Shaping a minibinder against a formyl transferase domain

A phenylalanine sits in a loop on the target's surface, with an arginine on one side and a tyrosine on the other. The target is the formyl transferase C-terminal domain-containing protein of Aphanomyces astaci, and the site spans this loop, a neighbouring helix and a second loop with another arginine. An 82-residue minibinder faces it with two helices.

Target sequence: MNMQMWRAVGETVGVMCAFASKSVMLIEMHVPSVADVAAMETHMATWTSPPRLDQVDAGSFFYDRFYNALWVRTADTKWVVVTKVQPAGRKVFTPADFANQNKLHPRTQYEFDAVLKE

Starting binder: SLEEEFLRRLKEVMDLLDELDAKGKTSKEIKDKAKELIIVLSIIIGYGMESPEAAKYRKAFLKESKELKKELKKKLKEKKKQ

A model of the two together, with the target as the first chain:
């Protein structure tokens, strides 16, 4: 996932990407506070296999079931918190709906991909 | 190290919470208690684990992690829902 997919965090601009070979629009997102980042990274440090934060590529994401959010890595080694997504041809999903539909597990790293044109 | 010990204590709580959540037995109250514990540890790490400024937070973390762990174990053993 390239830098341009995250350029509009402060304004409502849909970011098109793909997951499991299906188009997904990231509808609502925000930049987490410093305190929220510190807390999330402290939580990640408790996992059996903590991610190496300097090696988590942009577009990688984790499902946070406790706070109903997707934590998405940006190209500048920061986070964006996604709170609404819209899979192609579907209604707007919460992160919990998205995780349920895709069998996402907490503490597992997943990847958003770029949408390829034919 | 002290950070590793505190992270281990937090991991024990979070693993129990995950187990409870898998059985559909969590509540907002329990999740909020776990969130507060994570925040307190992040504050301790931010000050430096052994700094004087973190002393009250270290004491609170040890007390609250022990109490929450006990509560989670009790709820995992409950046979009936109220």
């Amino acid at each position: 996932m390239n830098m341009q997919m995250w350029r509009a965090v402060g304004e409502t601009v849909g970011v098109m990407c793909a997951f499991a070979s299906k188009s997904v629009m990231l509808i609502e997102m925000h930049v987490p506070s410093v305190a929220d980042v510190a807390a999330m990274e402290t939580h990640m440090a408790t996992w059996t296999s903590p991610p190496r934060l300097d090696q988590v590529d942009a577009g990688s994401f984790f499902y946070d079931r406790f706070y109903n959010a997707l934590w998405v890595r940006t190209a500048d080694t920061k986070w964006v918190v996604v709170t609404k997504v819209q899979p192609a041809g579907r209604k707007v999903f919460t992160p919990a709906d998205f995780a349920n539909q895709n069998k996402l597990h907490p503490r597992t790293q997943y990847e958003f991909d770029a949408v390829l044109k034919e | 190290s002290l950070e590793e010990e505190f992270l281990r204590r937090l991991k024990e709580v979070m693993d129990l919470l995950d187990e409870l959540d898998a059985k559909g037995k969590t509540s907002k109250e329990i999740k909020d208690k776990a969130k507060e514990l994570i925040i307190v540890l992040s504050i301790i790490i931010g000050y430096g684990m052994e700094s004087p400024e973190a002393a009250k937070y270290r004491k609170a973390f040890l007390k609250e992690s022990k109490e929450l762990k006990k509560e989670l174990k009790k709820k995992l053993k409950e046979k009936k829902k109220q």

Nothing here has been made or tested in a lab, so every structure and binding effect is a prediction. Each trial applies mutations to the baseline, meaning the best design so far, and is compared with it.

Trial 1. The mutation p.Lys35Trp falls on the binder's second helix, where the lysine rests against the target's Tyr67. Put simply, the binder is predicted to stick about as tightly as before. The tryptophan keeps Tyr67 and also reaches the target's Asp36, Ala39 and Met40, while the binder's Lys31 trades its packing on the target's Phe66 for a hydrogen bond to that residue's backbone. There is evidently room for a large ring, but covering more surface brings no clear benefit. The baseline stays.

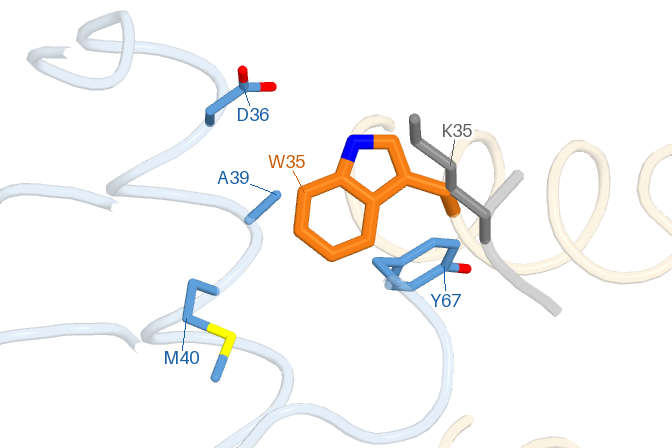
Binder mutation p.Lys35Trp, with the old side chain in gray, the new one in orange, and the target's Asp36, Ala39, Met40 and Tyr67 in blue. Each close-up shows one of several predicted models, with close polar atoms joined by dashes; the text counts only contacts that most of the models share.

Trial 2. This variant combines p.Leu7Thr, p.Leu17Met and p.Lys31Phe. On the first helix, Leu7 touches the target's Ala45 and Leu17 touches its Phe66, which Lys31 also meets from the second helix. If these mutations are made, binding is likely to be far poorer. The prediction finds no reliable way to seat the binder, so there are no new contacts to inspect. Threonine may offer too little nonpolar surface at position 7, but either change around Phe66 could also be responsible. None is kept.

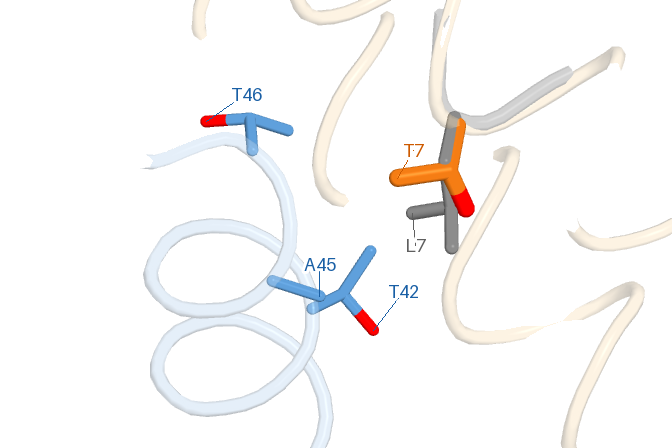
Binder mutation p.Leu7Thr beside the target's Thr42, Ala45 and Thr46.

Trial 3. Next come p.Met14Gln, p.Leu17Phe and p.Lys35Arg. The binder's Met14 lies against the target's His43 and Phe66, Leu17 against Phe66, and Lys35 against Tyr67. The predicted verdict on this set is strongly affinity-reducing, and the binder's placement becomes uncertain. A polar amide in place of methionine could be costly between aromatic rings, and a phenylalanine at 17 could crowd Phe66, though the trial cannot separate these effects. The baseline is unchanged.

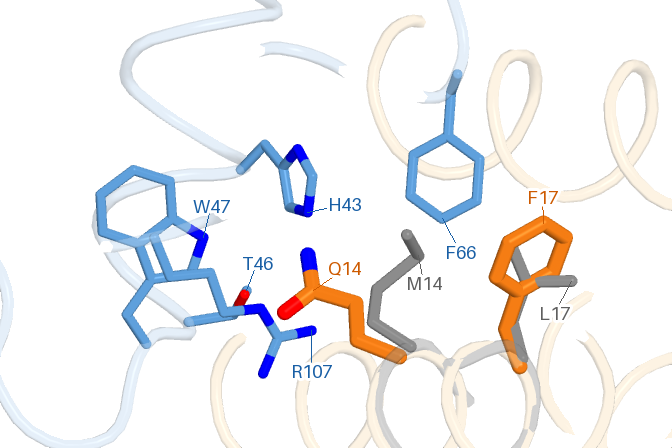
Binder mutations p.Met14Gln and p.Leu17Phe, overlaid on the baseline's pose near the target's His43, Thr46, Trp47, Phe66 and Arg107.

Trial 4. The mutations are p.Leu10Met, p.Lys11Leu and p.Lys35Gln. Leu10 and Lys11 both press on the target's Thr46 from the first helix, and Lys35 meets its Tyr67. With these changes, the binder is expected to hold the target far less firmly. No trustworthy complex emerges to show why. Altering both neighbours of Thr46 at once may spoil the fit there, or the shorter glutamine may serve Tyr67 poorly. All three are dropped.

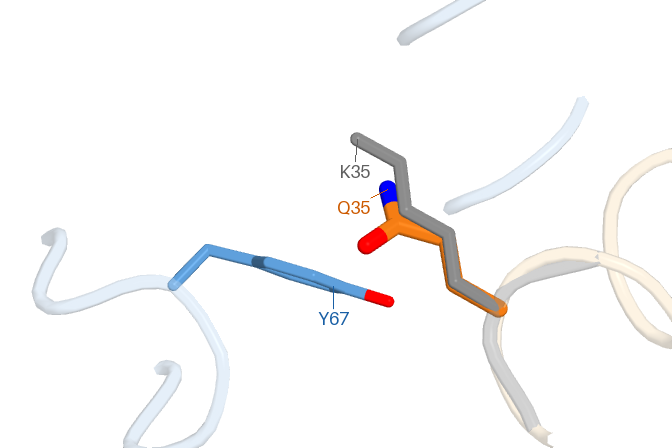
Binder mutation p.Lys35Gln, overlaid on the baseline's pose next to the target's Tyr67.

Trial 5. The single mutation p.Lys28Gln removes a positive charge from the second helix, at a residue with no lasting contact with the target. In short, the modelled binder sticks much as it did. The glutamine also stays clear of the target, and the only contact lost is the packing of the binder's Asp21 on the target's Arg65. Position 28 probably lies too far from the interface to matter much, and the baseline keeps its lysine.

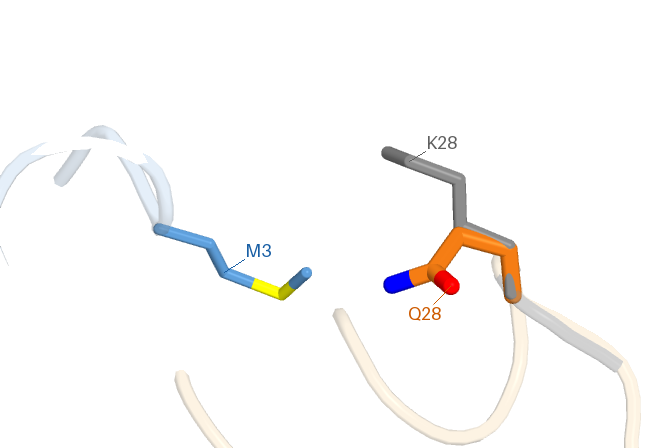
Binder mutation p.Lys28Gln near the target's Met3, with the old binder overlaid on the new pose.

Trial 6. Here p.Met14Leu joins p.Ile45Lys and p.Tyr47Lys. Met14 contacts the target's His43 and Phe66, while on the binder's second helix Ile45 only grazes the target's Thr42 and Tyr47 makes no persistent contact. If all three are made, binding is likely to be better. Leu14 keeps Phe66 and swaps His43 for the target's Thr46, and the two new lysines engage the target no more than their predecessors did. The binder's Ala34 and Lys35 now reach Phe66, although Lys11, Asp21 and Lys31 lose packing on Thr46, Arg65 and Phe66, respectively. Leucine is branched and less flexible than methionine, so it may seat the helices more snugly, but the lysines could also help by replacing hydrophobic surface. The credit belongs to the set, which becomes the baseline.

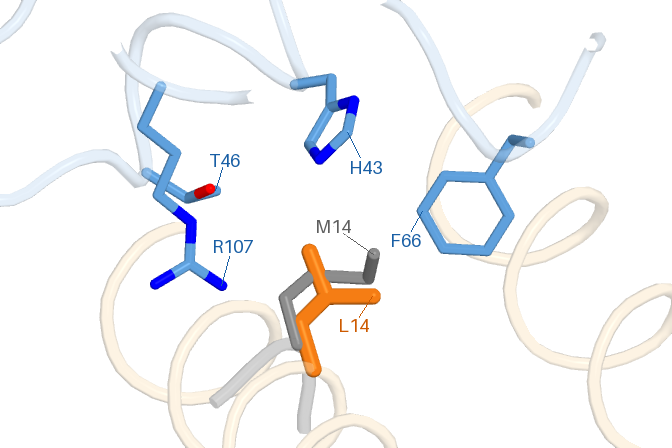
Binder mutation p.Met14Leu among the target's His43, Thr46, Phe66 and Arg107.

Trial 7. This trial brings together p.Leu14Val, p.Asp15Glu and p.Ser42Gln. The binder's Leu14 spans the target's Thr46 and Phe66, Asp15 brushes its Arg107, and Ser42, on the second helix, sits against its Ala38. The combination is predicted to be sharply affinity-reducing, with no dependable binding geometry. Valine may be too short to fill the leucine's space, and glutamine may be too long where serine lies close to the target's helix. Neither idea is tested alone, and the baseline stands.

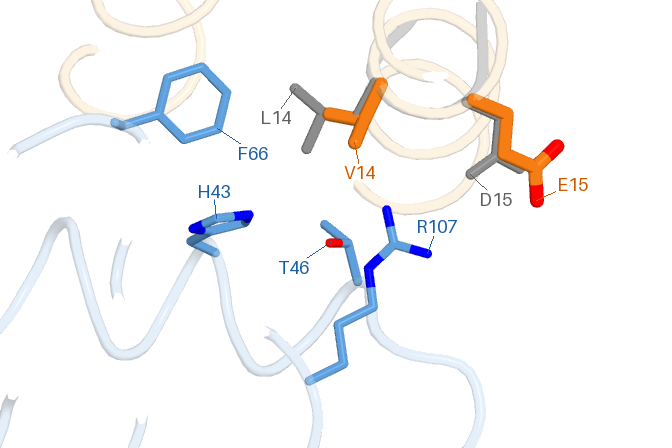
Binder mutations p.Leu14Val and p.Asp15Glu, overlaid on the baseline's pose by the target's His43, Thr46, Phe66 and Arg107.

Trial 8. The mutation p.Leu7Ile moves the branch of a side chain closer to the backbone, at the first-helix position that touches the target's Ala45. With it, the binder is predicted to hold the target more firmly. Ile7 contacts both Ala45 and the target's Thr46. Further along the same binder helix, Lys11 regains Thr46, and Leu14 packs against the target's Arg107 and hydrogen-bonds to it through its own backbone. Leucine and isoleucine are the same size and similarly hydrophobic, so the gain probably comes from shape, which seems to let the helix settle against the target. Ile7 is carried into the baseline.

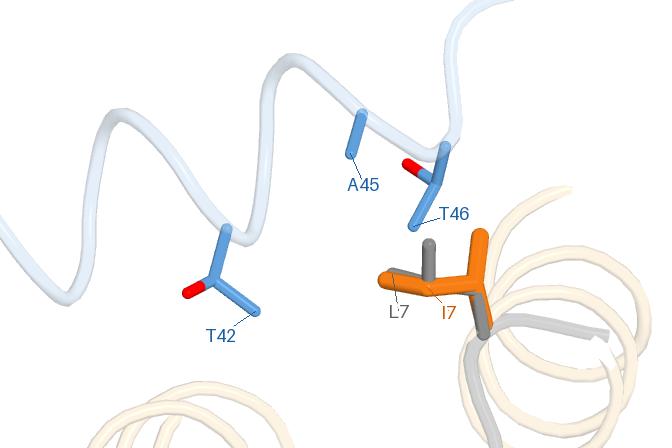
Binder mutation p.Leu7Ile beside the target's Thr42, Ala45 and Thr46.

Trial 9. The mutations p.Leu17Phe, p.Lys31Arg and p.Lys35Glu all border the target's Phe66. Each old residue touches that ring, with Leu17 also reaching the target's Arg65 and Lys35 its Tyr67. Put simply, the trio makes the modelled binder stick far less tightly, and it has no convincing pose. Phenylalanine at 17 also appeared in trial 3, which makes crowding a reasonable suspicion. However, glutamate at 35 both shortens the side chain and reverses its charge, so the cause remains open. The variant is set aside.

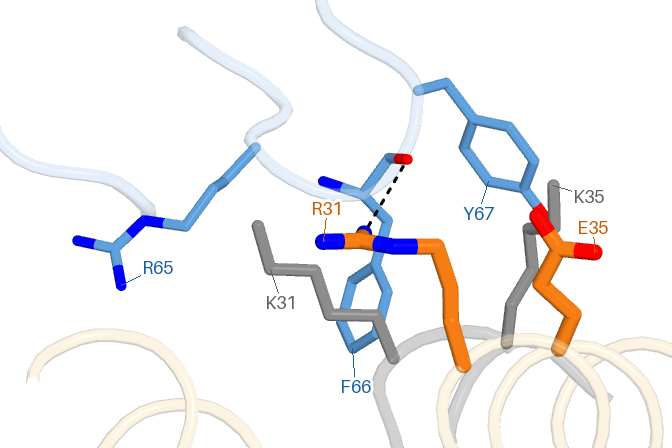
Binder mutations p.Lys35Glu and p.Lys31Arg near the target's Arg65, Phe66 and Tyr67.

Trial 10. This variant carries p.Ile7Phe, p.Lys31Met and p.Lys35Met. Ile7 lies on the target's Ala45 and Thr46, both lysines lie on its Phe66, and Lys35 also meets its Tyr67. If these mutations are made, binding is expected to be much poorer. The binder cannot be placed with confidence. A ring may be too bulky at position 7, and although methionine resembles lysine's hydrocarbon stem, it lacks the charged tip that suits water or an aromatic face. Any of the three could be at fault, and none goes forward.

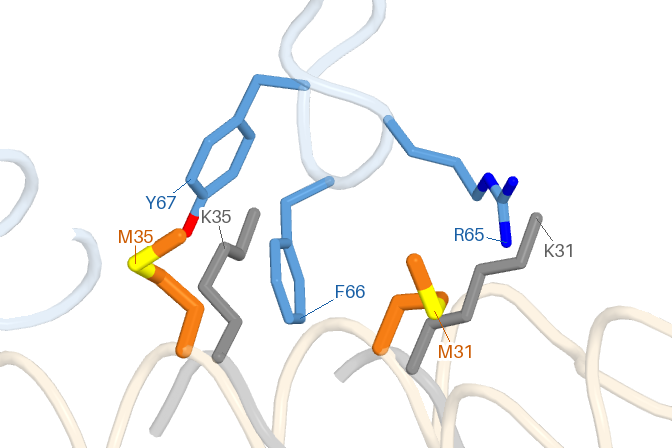
Binder mutations p.Lys35Met and p.Lys31Met near the target's Arg65, Phe66 and Tyr67.

Trial 11. The lone mutation p.Leu14Phe replaces the leucine that packs on the target's Thr46 and Arg107 and makes the backbone hydrogen bond to Arg107. Its predicted effect is affinity-reducing. Phe14 gives up those contacts for the target's His43 and Phe66. The binder's Ile38 gains the target's Thr42, but Asp15 loses its salt bridge to Arg107, Leu17 leaves Arg65, and Ala34 leaves Phe66. The larger ring seems to find aromatic partners at the cost of easing the first helix away from the arginines. Leu14 stays.

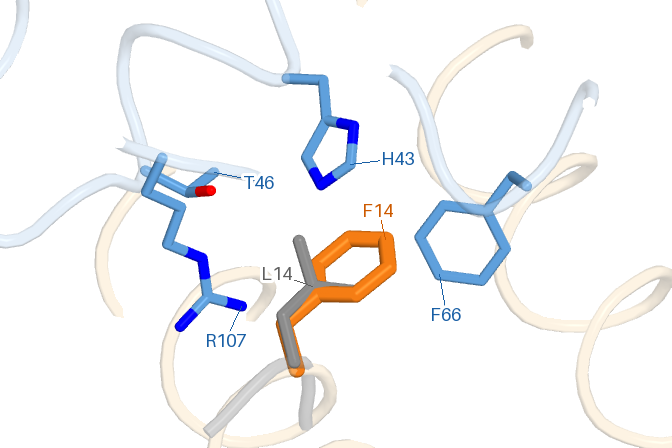
Binder mutation p.Leu14Phe among the target's His43, Thr46, Phe66 and Arg107.

Trial 12. The mutation p.Ile38His changes a second-helix residue that nestles among the target's Ala39, His43 and Phe66. With histidine there, the binder is predicted to hold the target far less firmly, and no credible arrangement of the pair remains. This time the loss can be traced to one position. A flat, polar ring probably fits badly in a space suited to a branched hydrocarbon, and burying its nitrogens without hydrogen-bond partners would be costly. The baseline retains Ile38.

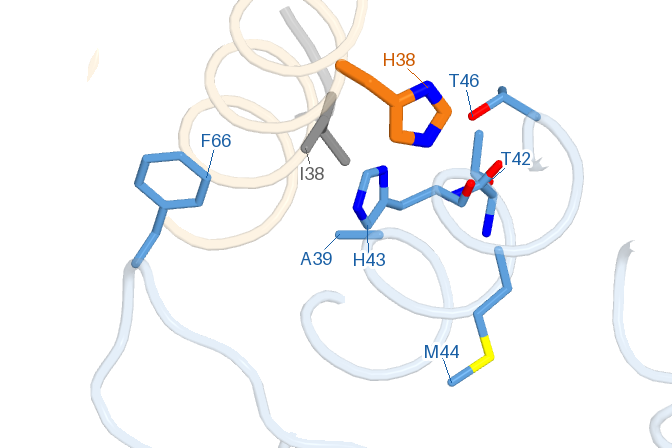
Binder mutation p.Ile38His surrounded by the target's Ala39, Thr42, His43, Met44, Thr46 and Phe66.

Trial 13. Three conservative mutations arrive together: p.Lys11Arg, p.Leu14Ile and p.Ile38Leu. Lys11 touches the target's Thr46, Leu14 its Thr46 and Arg107, and Ile38 its Ala39, His43 and Phe66. All told, the binder is predicted to stick about as tightly as the baseline. Arg11 adds a hydrogen bond to the backbone of Thr46, Ile14 only skims His43 and Arg107, and Leu38 exchanges Phe66 for the target's Thr42. The binder's Lys31 gains hydrogen bonds to the target's Phe66 and Tyr67, and Asp21 reaches Phe66, while Ile7 loses its packing and Leu17 leaves Arg65. New polar contacts may be offsetting looser nonpolar ones. The baseline does not change.

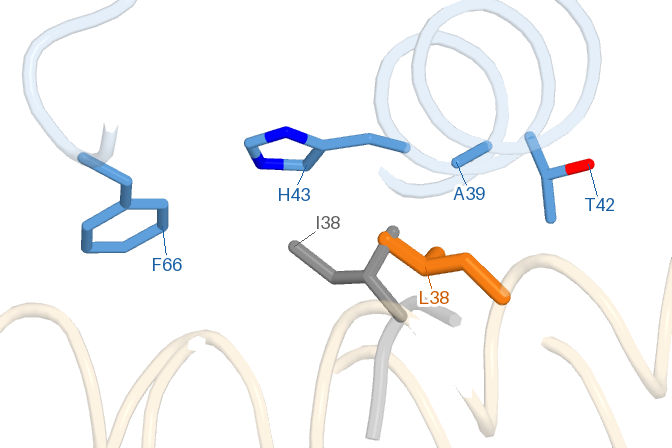
Binder mutation p.Ile38Leu beside the target's Ala39, Thr42, His43 and Phe66.

Trial 14. The set is p.Ile7Arg, p.Leu14Phe and p.Ile39Val. Ile7 covers the target's Ala45 and Thr46, Leu14 meets its Thr46 and Arg107, and the binder's Ile39, on the second helix, barely reaches its Ala39 and Tyr67. If this set is introduced, binding is likely to be far poorer, with the docking left unresolved. Phe14 alone caused a smaller predicted loss in trial 11, so the other mutations appear to add to it. A long, charged arginine on a small nonpolar patch is the likelier suspect. The set is discarded.

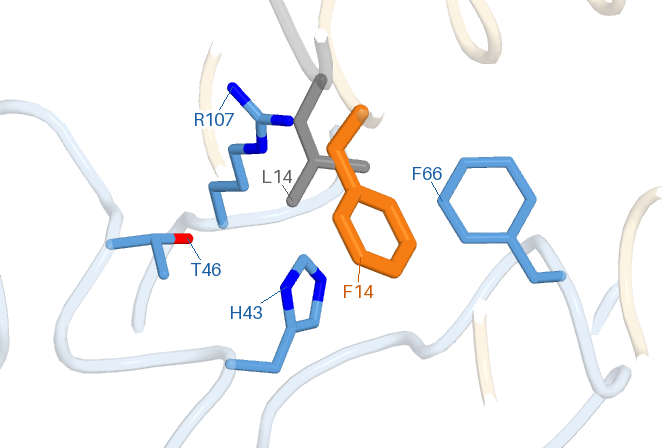
Binder mutation p.Leu14Phe near the target's His43, Thr46, Phe66 and Arg107.

Trial 15. The mutations p.Lys11Asn, p.Ile38Val and p.Ser42Trp all face the target's helix. The binder's Lys11 contacts the target's Thr46, Ile38 contacts its Ala39, His43 and Phe66, and Ser42 contacts its Ala38 and Ala39. The computed effect is strongly affinity-reducing, and no well-defined complex results. Tryptophan may not fit where serine approaches the alanines so closely, while asparagine and valine both shorten residues that were providing packing. The blame cannot be divided, and the baseline holds.

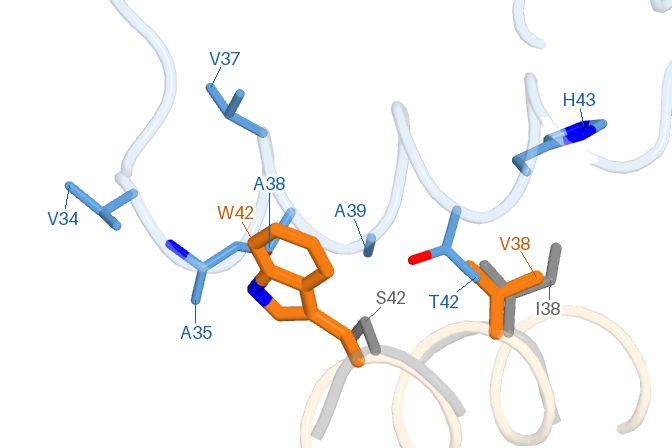
Binder mutations p.Ser42Trp and p.Ile38Val, overlaid on the baseline's pose along the target's helix, including Ala38, Ala39, Thr42 and His43.

Trial 16. The mutation p.Asp21Glu lengthens the first-helix acid that forms a salt bridge with the target's Arg65. With it, the binder is expected to hold the target about as firmly as before. Glu21 makes the same salt bridge, probably because the flexible arginine can accommodate either length. The baseline keeps Asp21.

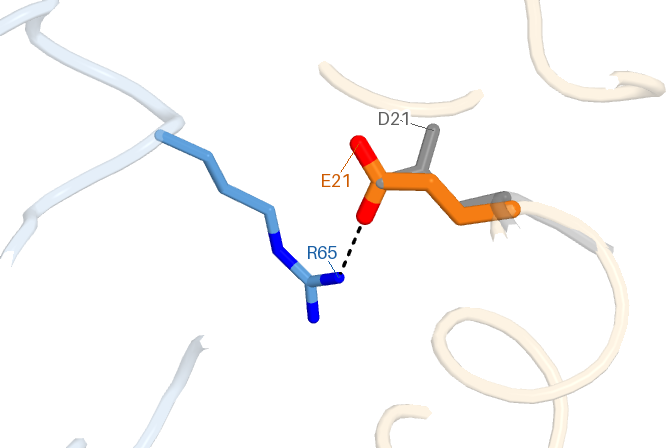
Binder mutation p.Asp21Glu facing the target's Arg65.

The best design overall is the one from trial 8, carrying p.Leu7Ile, p.Met14Leu, p.Ile45Lys and p.Tyr47Lys. It is predicted to bind far better than the starting design, and its interface is modelled with confidence.

Final binder: SLEEEFIRRLKEVLDLLDELDAKGKTSKEIKDKAKELIIVLSIIKGKGMESPEAAKYRKAFLKESKELKKELKKKLKEKKKQ

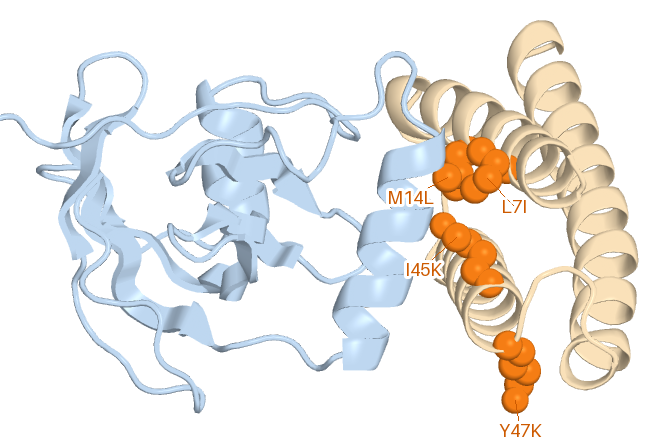
The final complex, with the target in pale blue, the binder in pale orange and the side chains that differ from the start as orange spheres.

So what does this target want? The predictions favor medium-sized, branched hydrocarbon side chains against its helix and around its Phe66. On the binder's first helix, that means isoleucine at 7 for the target's Ala45 and Thr46, and leucine at 14 for Thr46 and Arg107. On the second, it means isoleucine at 38 for Ala39, His43 and Phe66. Isoleucine at 14 and leucine at 38 are tolerated together, at least alongside arginine at 11.

The favored design rings the target's Phe66 with the binder's Leu17, Lys31, Ala34 and Lys35, the last also covering Tyr67. Binder residues Leu10 and Lys11 rest on the target's Thr46, Leu41 on its Thr42, and the small Ser42 on its Ala38 and Ala39. The target's arginines are met by acids: Asp15 and Asp18 for Arg107, and Asp18 and either aspartate or glutamate at 21 for Arg65.

The clearest things to avoid, by these predictions, are histidine at binder position 38 and phenylalanine at 14. Polar or aromatic residues at 7, phenylalanine at 17 and larger residues at 42 also look risky, though they appear only in combinations. Tryptophan at 35 adds contact without a predicted gain, so a close fit appears to matter more here than extra bulk.